# Exploring a minibinder for a bacterial ABC transporter domain

The target is a bacterial protein containing an ABC transporter domain, from a family that uses ATP to move molecules across membranes.

Its site combines exposed strands, around L52 to I56 and V177 to E181, with a largely hydrophobic helical surface that includes L143 and L167. Those numbers would mean little without the sequence, shown here with the 64-residue starting binder.

Target: MKSIVVKNLSKYFRVYKKEPGIAGSLKSLFHRKHYDSKAVDNISFEIEEGELIGFIGPNGAGKTTTLKCLSGLLFPTSGEVSVLGHKPFERKKEFLKQISLVMGQKNQLWWDLPPMESFLLNKEIYQVNDDTFKKTLDELVSLLEVEEVLNIQVRNLSLGQRMKCELIASLLHRPKVLFLEVISKLSSV

Starting binder: QREFEIVRFRLKKKSRFIVIVIVMFDDSDEFEKKAKELSKIFNGDDEENLKSFLKFILEFLEVI

Backbone model:
């Protein structure tokens, strides 16, 4: 069975141009020029359970846009996307409980609260039962060695401690599909 | 028209709750290196698998 099926996926964004000079400004008052930026243009692929998948290419090649369509953060312009039997853009709880998007710069934890408060909120959002939550939390906290910081405000944690707690927050609901996105860090093309 | 390549690596074992991992890279050589590293993690001991997997993710997220 294919866990992820993408058929003829396209995502275009309408971009409006400014025309230079006085003439361009006057034209803008009466109509706007535009073009479609093709962030993703007619791609198809399938992913099976037990696979590690790399999206390889330069920035602007559509990697992030595709990932957002798979995780339900963007609605495709056309095509079909199925993840674990769901259409991601419908954002049903049954789908969202099975996925996690982990980004290097995204701050899921509440800055002025201890990490434990954010973990408890995620428990409620994802409707994780008490036994599963405790077992998962205890395991992750022990493996990442962050027992001593769970009740310290996030703003007072080191970067390393914050990253560990961010990762725990992303895994407490036990996702089946993990999307990893590195934000903006390319020293070369 | 810009395009990205989809490269796949099949894991012999699965983690306790994660069955598909999707990562983004600029360079296929870097992906292959990381994919081999992750494959070794998933083919090892179950307790060591999760800890090593978490460390792999943390190293990935700290790429700057």
């Amino acid at each position: 069975m294919k866990s992820i099926v993408v058929k003829n996926l396209s995502k275009y964004f309408r971009v409006y141009k400014k025309e230079p000079g006085i003439a361009g400004s006057l034209k803008s008052l009466f109509h706007r020029k535009h073009y479609d930026s093709k962030a993703v243009d007619n791609i198809s692929f399938e992913i099976e359970e037990g696979e590690l998948i790399g999206f390889i290419g330069p920035n602007g090649a559509g990697k992030t846009t595709t990932l957002k369509c798979l995780s339900g953060l963007l609605f495709p312009t056309s095509g079909e996307v199925s993840v674990l039997g769901h259409k991601p853009f419908e954002r049903k709880k049954e789908f969202l409980k099975q996925i996690s998007l982990v980004m290097g710069q995204k701050n899921q934890l509440w800055w002025d609260l201890p990490p434990m408060e954010s973990f408890l909120l995620n428990k409620e959002i994802y409707q994780v039962n008490d036994d599963t939550f405790k077992k998962t939390l205890d395991e992750l906290v022990s493996l990442l060695e962050v027992e001593e910081v769970l009740n310290i405000q996030v703003r007072n944690l080191s970067l390393g401690q914050r990253m560990k707690c961010e990762l725990i927050a992303s895994l407490l609901h036990r996702p089946k599909v993990l999307f990893l996105e590195v934000i903006s860090k390319l020293s070369s093309v | 028209q810009r395009e990205f390549e989809i490269v796949r690596f099949r894991l012999k074992k699965k983690s306790r709750f994660i069955v598909i991992v999707i990562v983004m890279f600029d360079d296929s050589d870097e992906f292959e290196k990381k994919a081999k590293e992750l494959s070794k993690i998933f083919n090892g001991d179950d307790e060591e698998n999760l800890k090593s997997f978490l460390k792999f993710i943390l190293e990935f997220l700290e790429v700057i």

Every structure and outcome here is a model's informed guess, computed rather than measured. Each step applies swaps to the baseline, the best design so far. Swapped residues always belong to the binder.

## Step 1: F4->M, R8->K, R16->Y, I20->Q

Loop residue F4 nestles around target F55, while R8 (first strand) and R16 (loop) form salt bridges with target E51 and E139. Second-strand I20 lies against target I47 and V177. Do these swaps strengthen or weaken binding?

Prediction: Neither; it stays about the same.

Both salt bridges go, but Y16 hydrogen-bonds to target E139 and Q20 to target S3, perhaps compensating. The baseline stands.

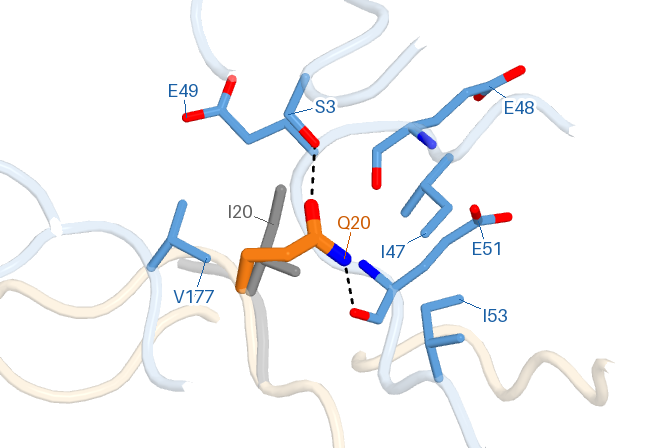
I20->Q near target S3, I47 and V177, with the old side chain gray, the new one orange and target residues blue. Dashes in these pictures mark polar contacts in a single prediction; the discussion ignores those that don't recur across predictions.

## Step 2: F17->D

Loop residue F17 rests on target R174 and P175. What is the best estimate: does aspartate strengthen, weaken or preserve binding?

Prediction: Preserves it, by this estimate.

D17 leaves target P175 and forms a salt bridge with R174, apparently an even trade. We keep F17.

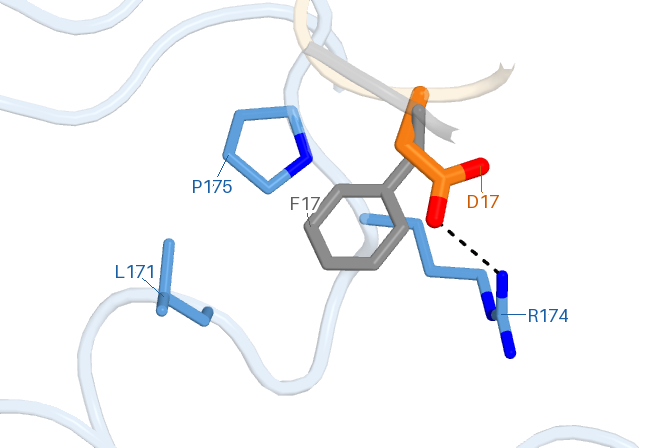
F17->D beside target L171, R174 and P175.

## Step 3: F4->M, R16->N, D27->N, L58->V

F4 and R16 have their original partners, and loop residue D27 grazes target I56. In the second helix, L58 touches target M163, K164 and L167. Does this variant enhance binding?

Prediction: No, binding is essentially unaltered.

M4 loses target I43 and G62, N16 has no steady partner, and V58 keeps only K164. New contacts from binder E30 and I64 may offset this. Nothing is carried forward.

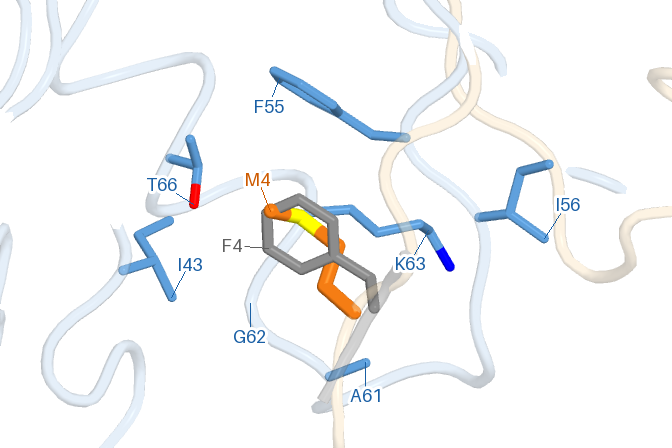
F4->M among target I43, F55, A61, K63 and T66.

## Step 4: F9->L

First-strand F9 makes a backbone hydrogen bond with target L52. Would binding suffer with leucine here?

Prediction: No, it would hold steady.

L9 retains the bond and adds side-chain contact with target L52. The backbone pairing is probably what counts, and the baseline is unchanged.

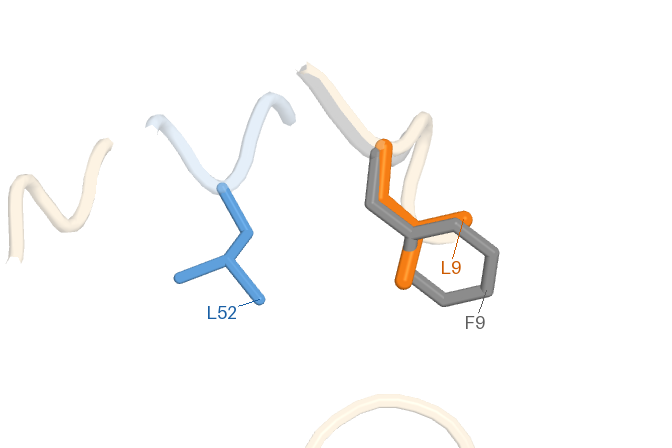
F9->L next to target L52.

## Step 5: S28->K

S28, in the first helix, only brushes target I56. What's the call on lysine: keep, cut or indifferent?

Prediction: Keep; binding improves greatly.

K28 settles against target I56, plausibly because lysine's long hydrocarbon stem can cover a hydrophobic surface that serine hardly reaches. Binder M24 also gains a backbone bond with target L180, and binder F56 reaches target L52, so the benefit may be spread out. This becomes the baseline.

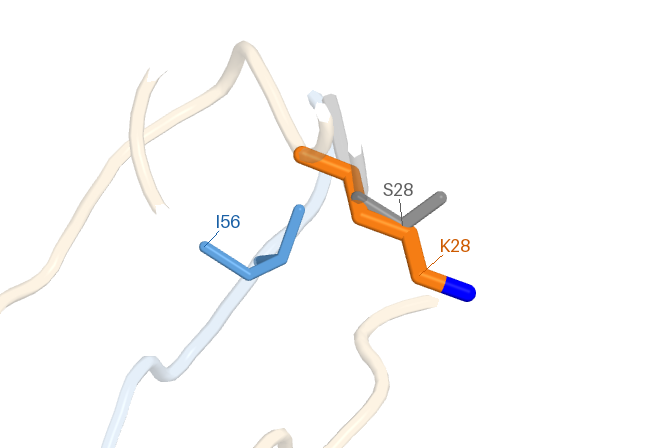
S28->K next to target I56.

## Step 6: I6->V, R8->K, I18->V, M24->Q

On the first strand, I6 touches target F45 and F55, and R8 pairs with E51. On the second, I18 meets target L171 and L178, while M24 sits among F55, K63, T64, L67 and E181. Is binding strengthened or weakened?

Prediction: Weakened.

Q24 hydrogen-bonds to target T64 but loses F55 and the L180 backbone bond. V18 lets go of target L171, and K8 makes no salt bridge. Thinner packing may be responsible, though no swap is isolated. All are dropped.

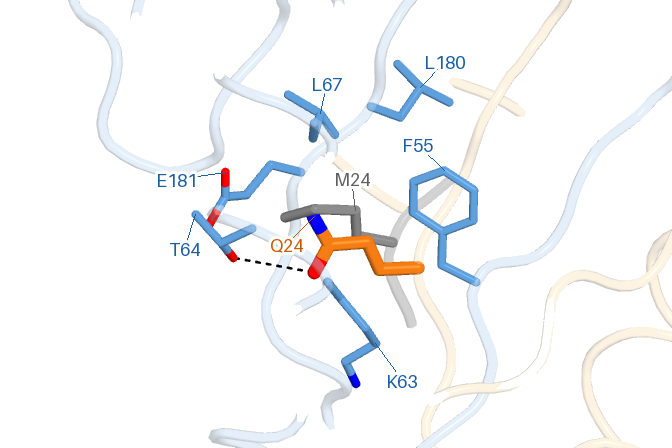
M24->Q among target F55, K63, T64, L67 and L180.

## Step 7: F9->Y, F17->L, I22->V, L50->K

F9 pairs with target L52, and F17 now touches T136, L140 and R174. Second-strand I22 fits among target I47, I53, F55 and F179; second-helix L50 meets E139 and L143. Is binding likely strengthened, weakened or preserved?

Prediction: Weakened, by this estimate.

K50 gains a salt bridge with target E139, but V22 loses its close packing and its backbone bonds to L178 and L180, and L17 moves to K176. A loosened second strand could explain the result. The baseline stays.

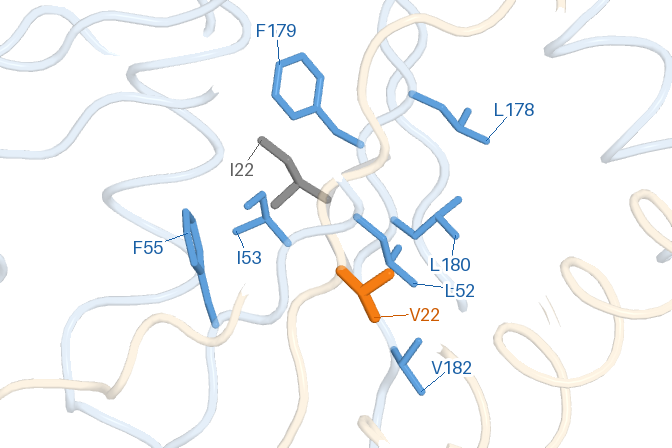
I22->V near target I53, F55, L178, F179 and L180.

## Step 8: L58->V

In this baseline, L58 leans on target K164 and L167. Does valine alone enhance binding?

Prediction: No, it reduces binding.

The shorter side chain no longer reaches target L167, and valine also suits helices less well. Step 3 tolerated this swap in a different background, so the cost seems to depend on context. L58 stays.

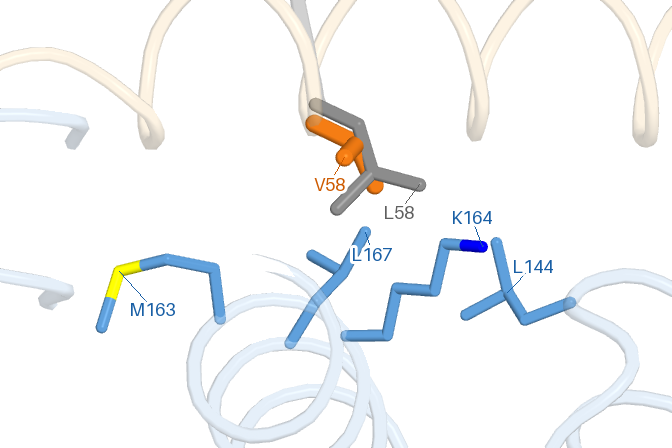
L58->V facing target M163, K164 and L167.

## Step 9: F17->L, I20->V, I57->L, F60->M

F17 touches target T136, L140 and R174, and I20 spans I4, I47 to E49 and V177. In the second helix, I57 and F60 share target L180, with F60 also on V182. Would binding suffer?

Prediction: Yes, and badly.

Every swapped residue loses partners. V20 keeps its backbone bonds but contacts only target I47 and V177, L57 leaves L180, and M60 leaves V182. Binder K28 also slips off target I56. Small losses probably add up, and the set is discarded.

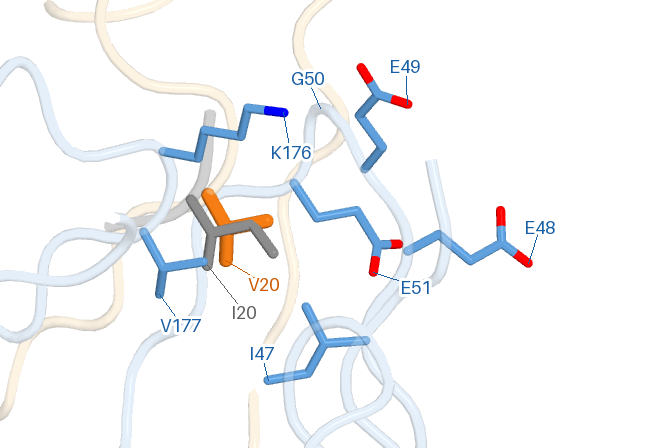
I20->V near target I47, E48, E49 and V177.

## Step 10: I6->H, L11->T, E47->Y, L58->Y

I6 lies on target F45 and F55, and loop residue L11 bonds to the backbone of G50. Second-helix E47 touches target L143, and L58 touches K164 and L167. Keep, cut or indifferent?

Prediction: Cut; binding worsens sharply.

H6 puts a polar ring among hydrophobic target residues, and Y58 trades target L167 for G160. Binder V19 also loses its backbone bond to target G50. Any of these could contribute.

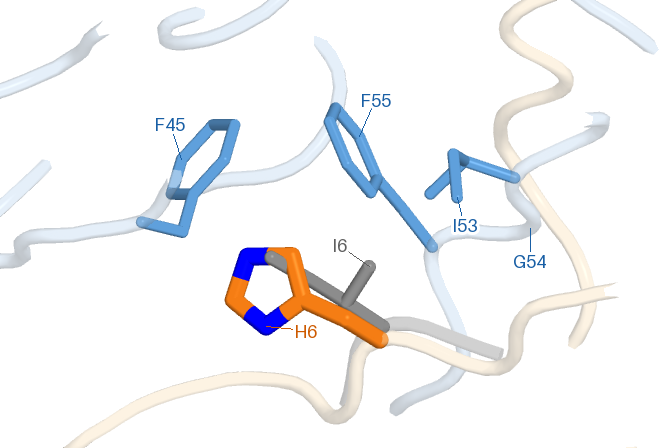
I6->H against target F45, I53 and F55.

## Step 11: R16->K

R16 forms a salt bridge with target E139. Does lysine strengthen or weaken binding?

Prediction: It weakens it.

K16 keeps the bridge, so the local contacts don't explain this. Binder D26 does lose a hydrogen bond to target S184, but the link is uncertain. R16 stays.

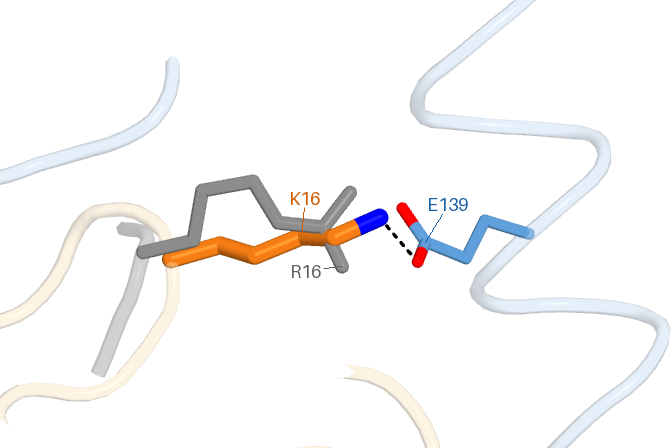
R16->K beside target E139.

## Step 12: I64->Q

The binder's final residue, I64, just skims target K185. Would you expect glutamine to strengthen, weaken or preserve binding?

Prediction: Preserve it, by this estimate.

Q64 finds no lasting partner, suggesting that this tail contributes little. The baseline stands.

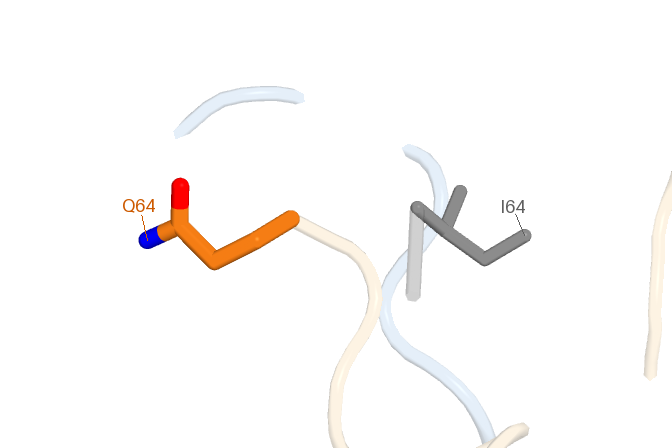
I64->Q, with the old binder laid onto the new pose and no target residue close enough to draw.

## Step 13: L58->G

Glycine removes the side chain that L58 sets against target K164 and L167. Does that enhance binding?

Prediction: No, it reduces binding.

G58 makes only faint contact with target L167, and glycine tends to destabilize helices. As with valine, lost hydrophobic reach is a likely cause. We keep leucine.

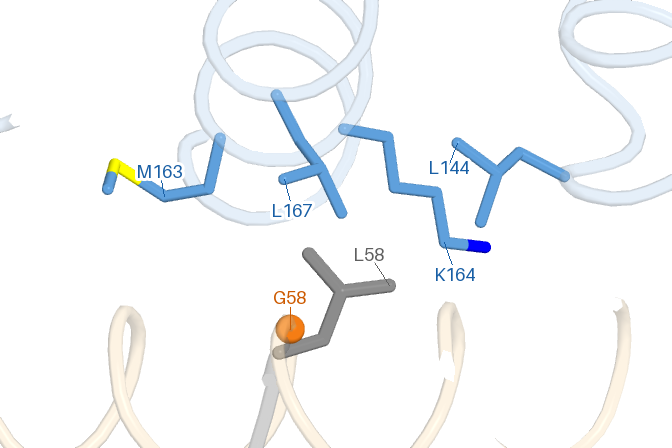
L58->G facing target M163, K164 and L167.

## Step 14: E5->Q

First-strand E5 makes a backbone hydrogen bond with target I56. Would binding suffer without its charge?

Prediction: Yes, it would.

Q5 makes the same bond, and the contacts offer no explanation. E5 stays.

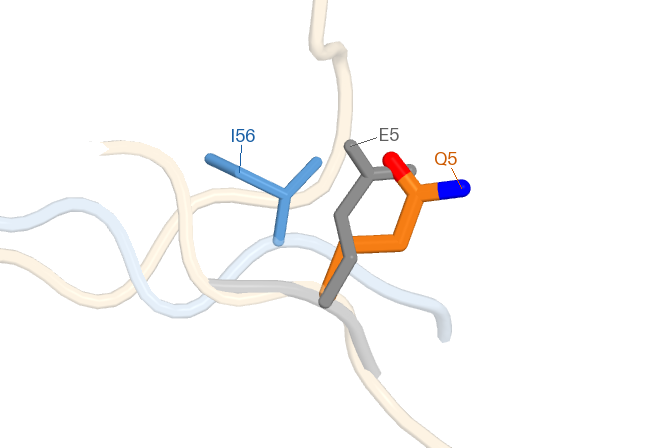
E5->Q next to target I56.

## Step 15: E62->D

E62, in the binder's tail, rests against target M163. Is aspartate a keep, a cut or a matter of indifference?

Prediction: Indifferent; binding is flat.

The shorter D62 almost loses target M163, so that contact seems dispensable. The baseline is unchanged.

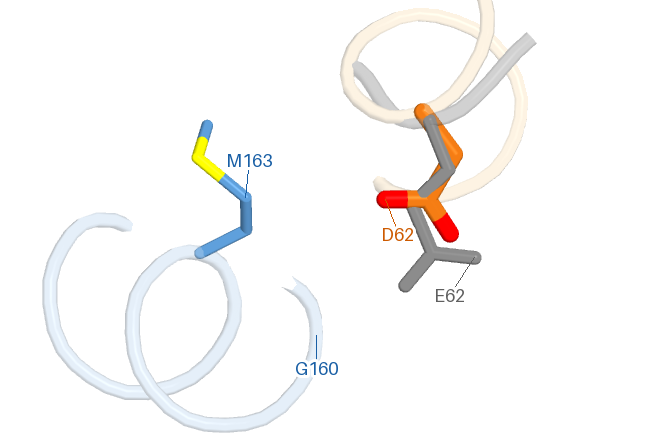
E62->D near target G160 and M163.

## Step 16: E5->A, I6->Y, R16->H, F60->Y

E5 pairs with target I56, I6 touches F45 and F55, R16 bridges to E139, and F60 covers L180 and V182. Is binding strengthened or weakened?

Prediction: Greatly weakened.

A5 and Y6 keep the same partners, and Y60 adds a hydrogen bond to the backbone of target L180. However, H16 loses the salt bridge, and binder M24 loses its own bond to L180. The blame can't be assigned to one swap, and none is kept.

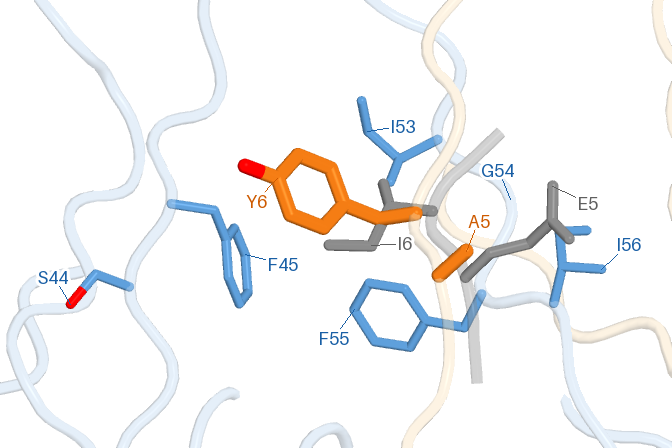
I6->Y and E5->A near target F45, F55 and I56.

## Step 17: F17->L, V21->I, M24->D, F60->M

F17 touches target T136, L140 and R174, and second-strand V21 pairs with E51 and I53. M24 fills the pocket by target K63, T64 and L67, while F60 covers L180 and V182. Is binding likely strengthened, weakened or preserved?

Prediction: Strengthened, by this estimate.

The pose shifts, and the second strand slides by two residues. Binder I18 takes over from I20, I20 from I22, and I22 from M24. I21 now pairs with target I53 and F55, and L17 bonds to target G50. D24 and M60 hardly touch the target.

Aspartate may disfavor the old pocket and encourage the slide, but no variant isolates it. F17->L and F60->M also appeared in step 9, which fared far worse, so context evidently matters. All four swaps enter the baseline.

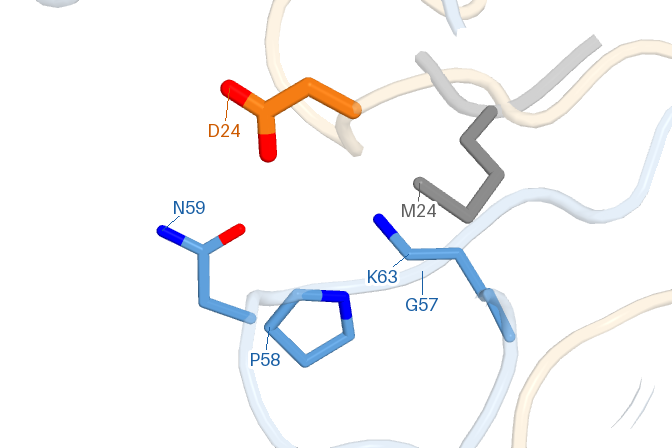
M24->D near target G57, N59 and K63, with the old binder laid onto the new pose.

## Step 18: E62->L

In the current pose, E62 only grazes target K185. Does leucine enhance binding?

Prediction: No, binding is about the same.

L62 reaches target L159 and M163, but binder V63 loses M163, so one contact may simply replace another. The swap is not kept.

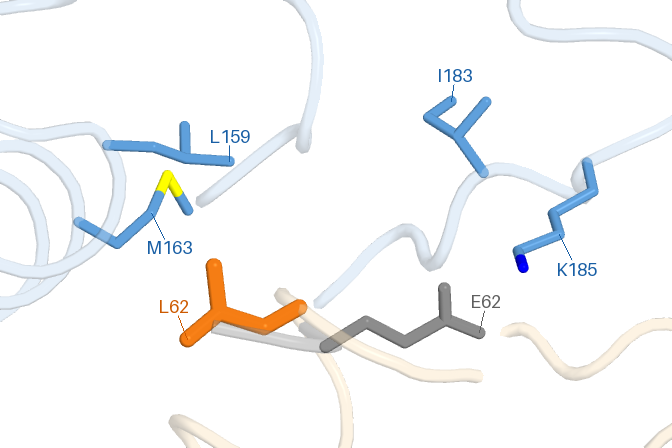
E62->L near target L159, M163 and K185.

## What this target wants

The best design comes from step 17 and carries F17->L, V21->I, M24->D, S28->K and F60->M. It is predicted to bind far better than the start, with a confidently modelled interface.

Final binder: QREFEIVRFRLKKKSRLIVIIIVDFDDKDEFEKKAKELSKIFNGDDEENLKSFLKFILEMLEVI

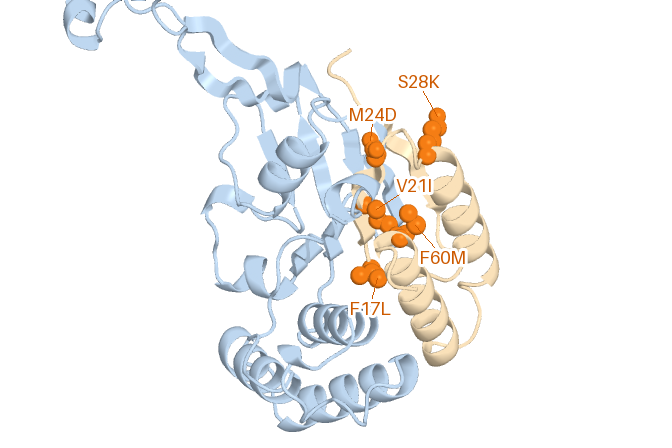
The final complex, with the target pale blue, the binder pale orange and side chains that differ from the start as orange spheres.

The predictions favor a binder that pairs backbone to backbone with the target's strands. Binder residues 5 to 11 follow target I56 to G50, while 17 to 25 pair with both the G50 to G57 stretch and K176 to L180. Hydrophobic side chains fill the spaces alongside: binder F4 and I6 by target F55, I18 and I20 by target I47, and I22 by target L67.

On the helices, the predictions favor a long side chain at binder 28, where lysine covers target I56, and leucine at 58 to reach target L167. Binder L50, L54, I57 and L61 extend that hydrophobic face. At the rim, binder R8, R10 and R16 meet target E51, E48 and E49, though these salt bridges were never tested alone in the final pose.

The modelling argues against shrinking binder 58 or trimming several packed side chains together. Even mild swaps deserve caution, since E5->Q and R16->K each lowered predicted binding. Binder positions 62 and 64 look tolerant, but offered no predicted gain.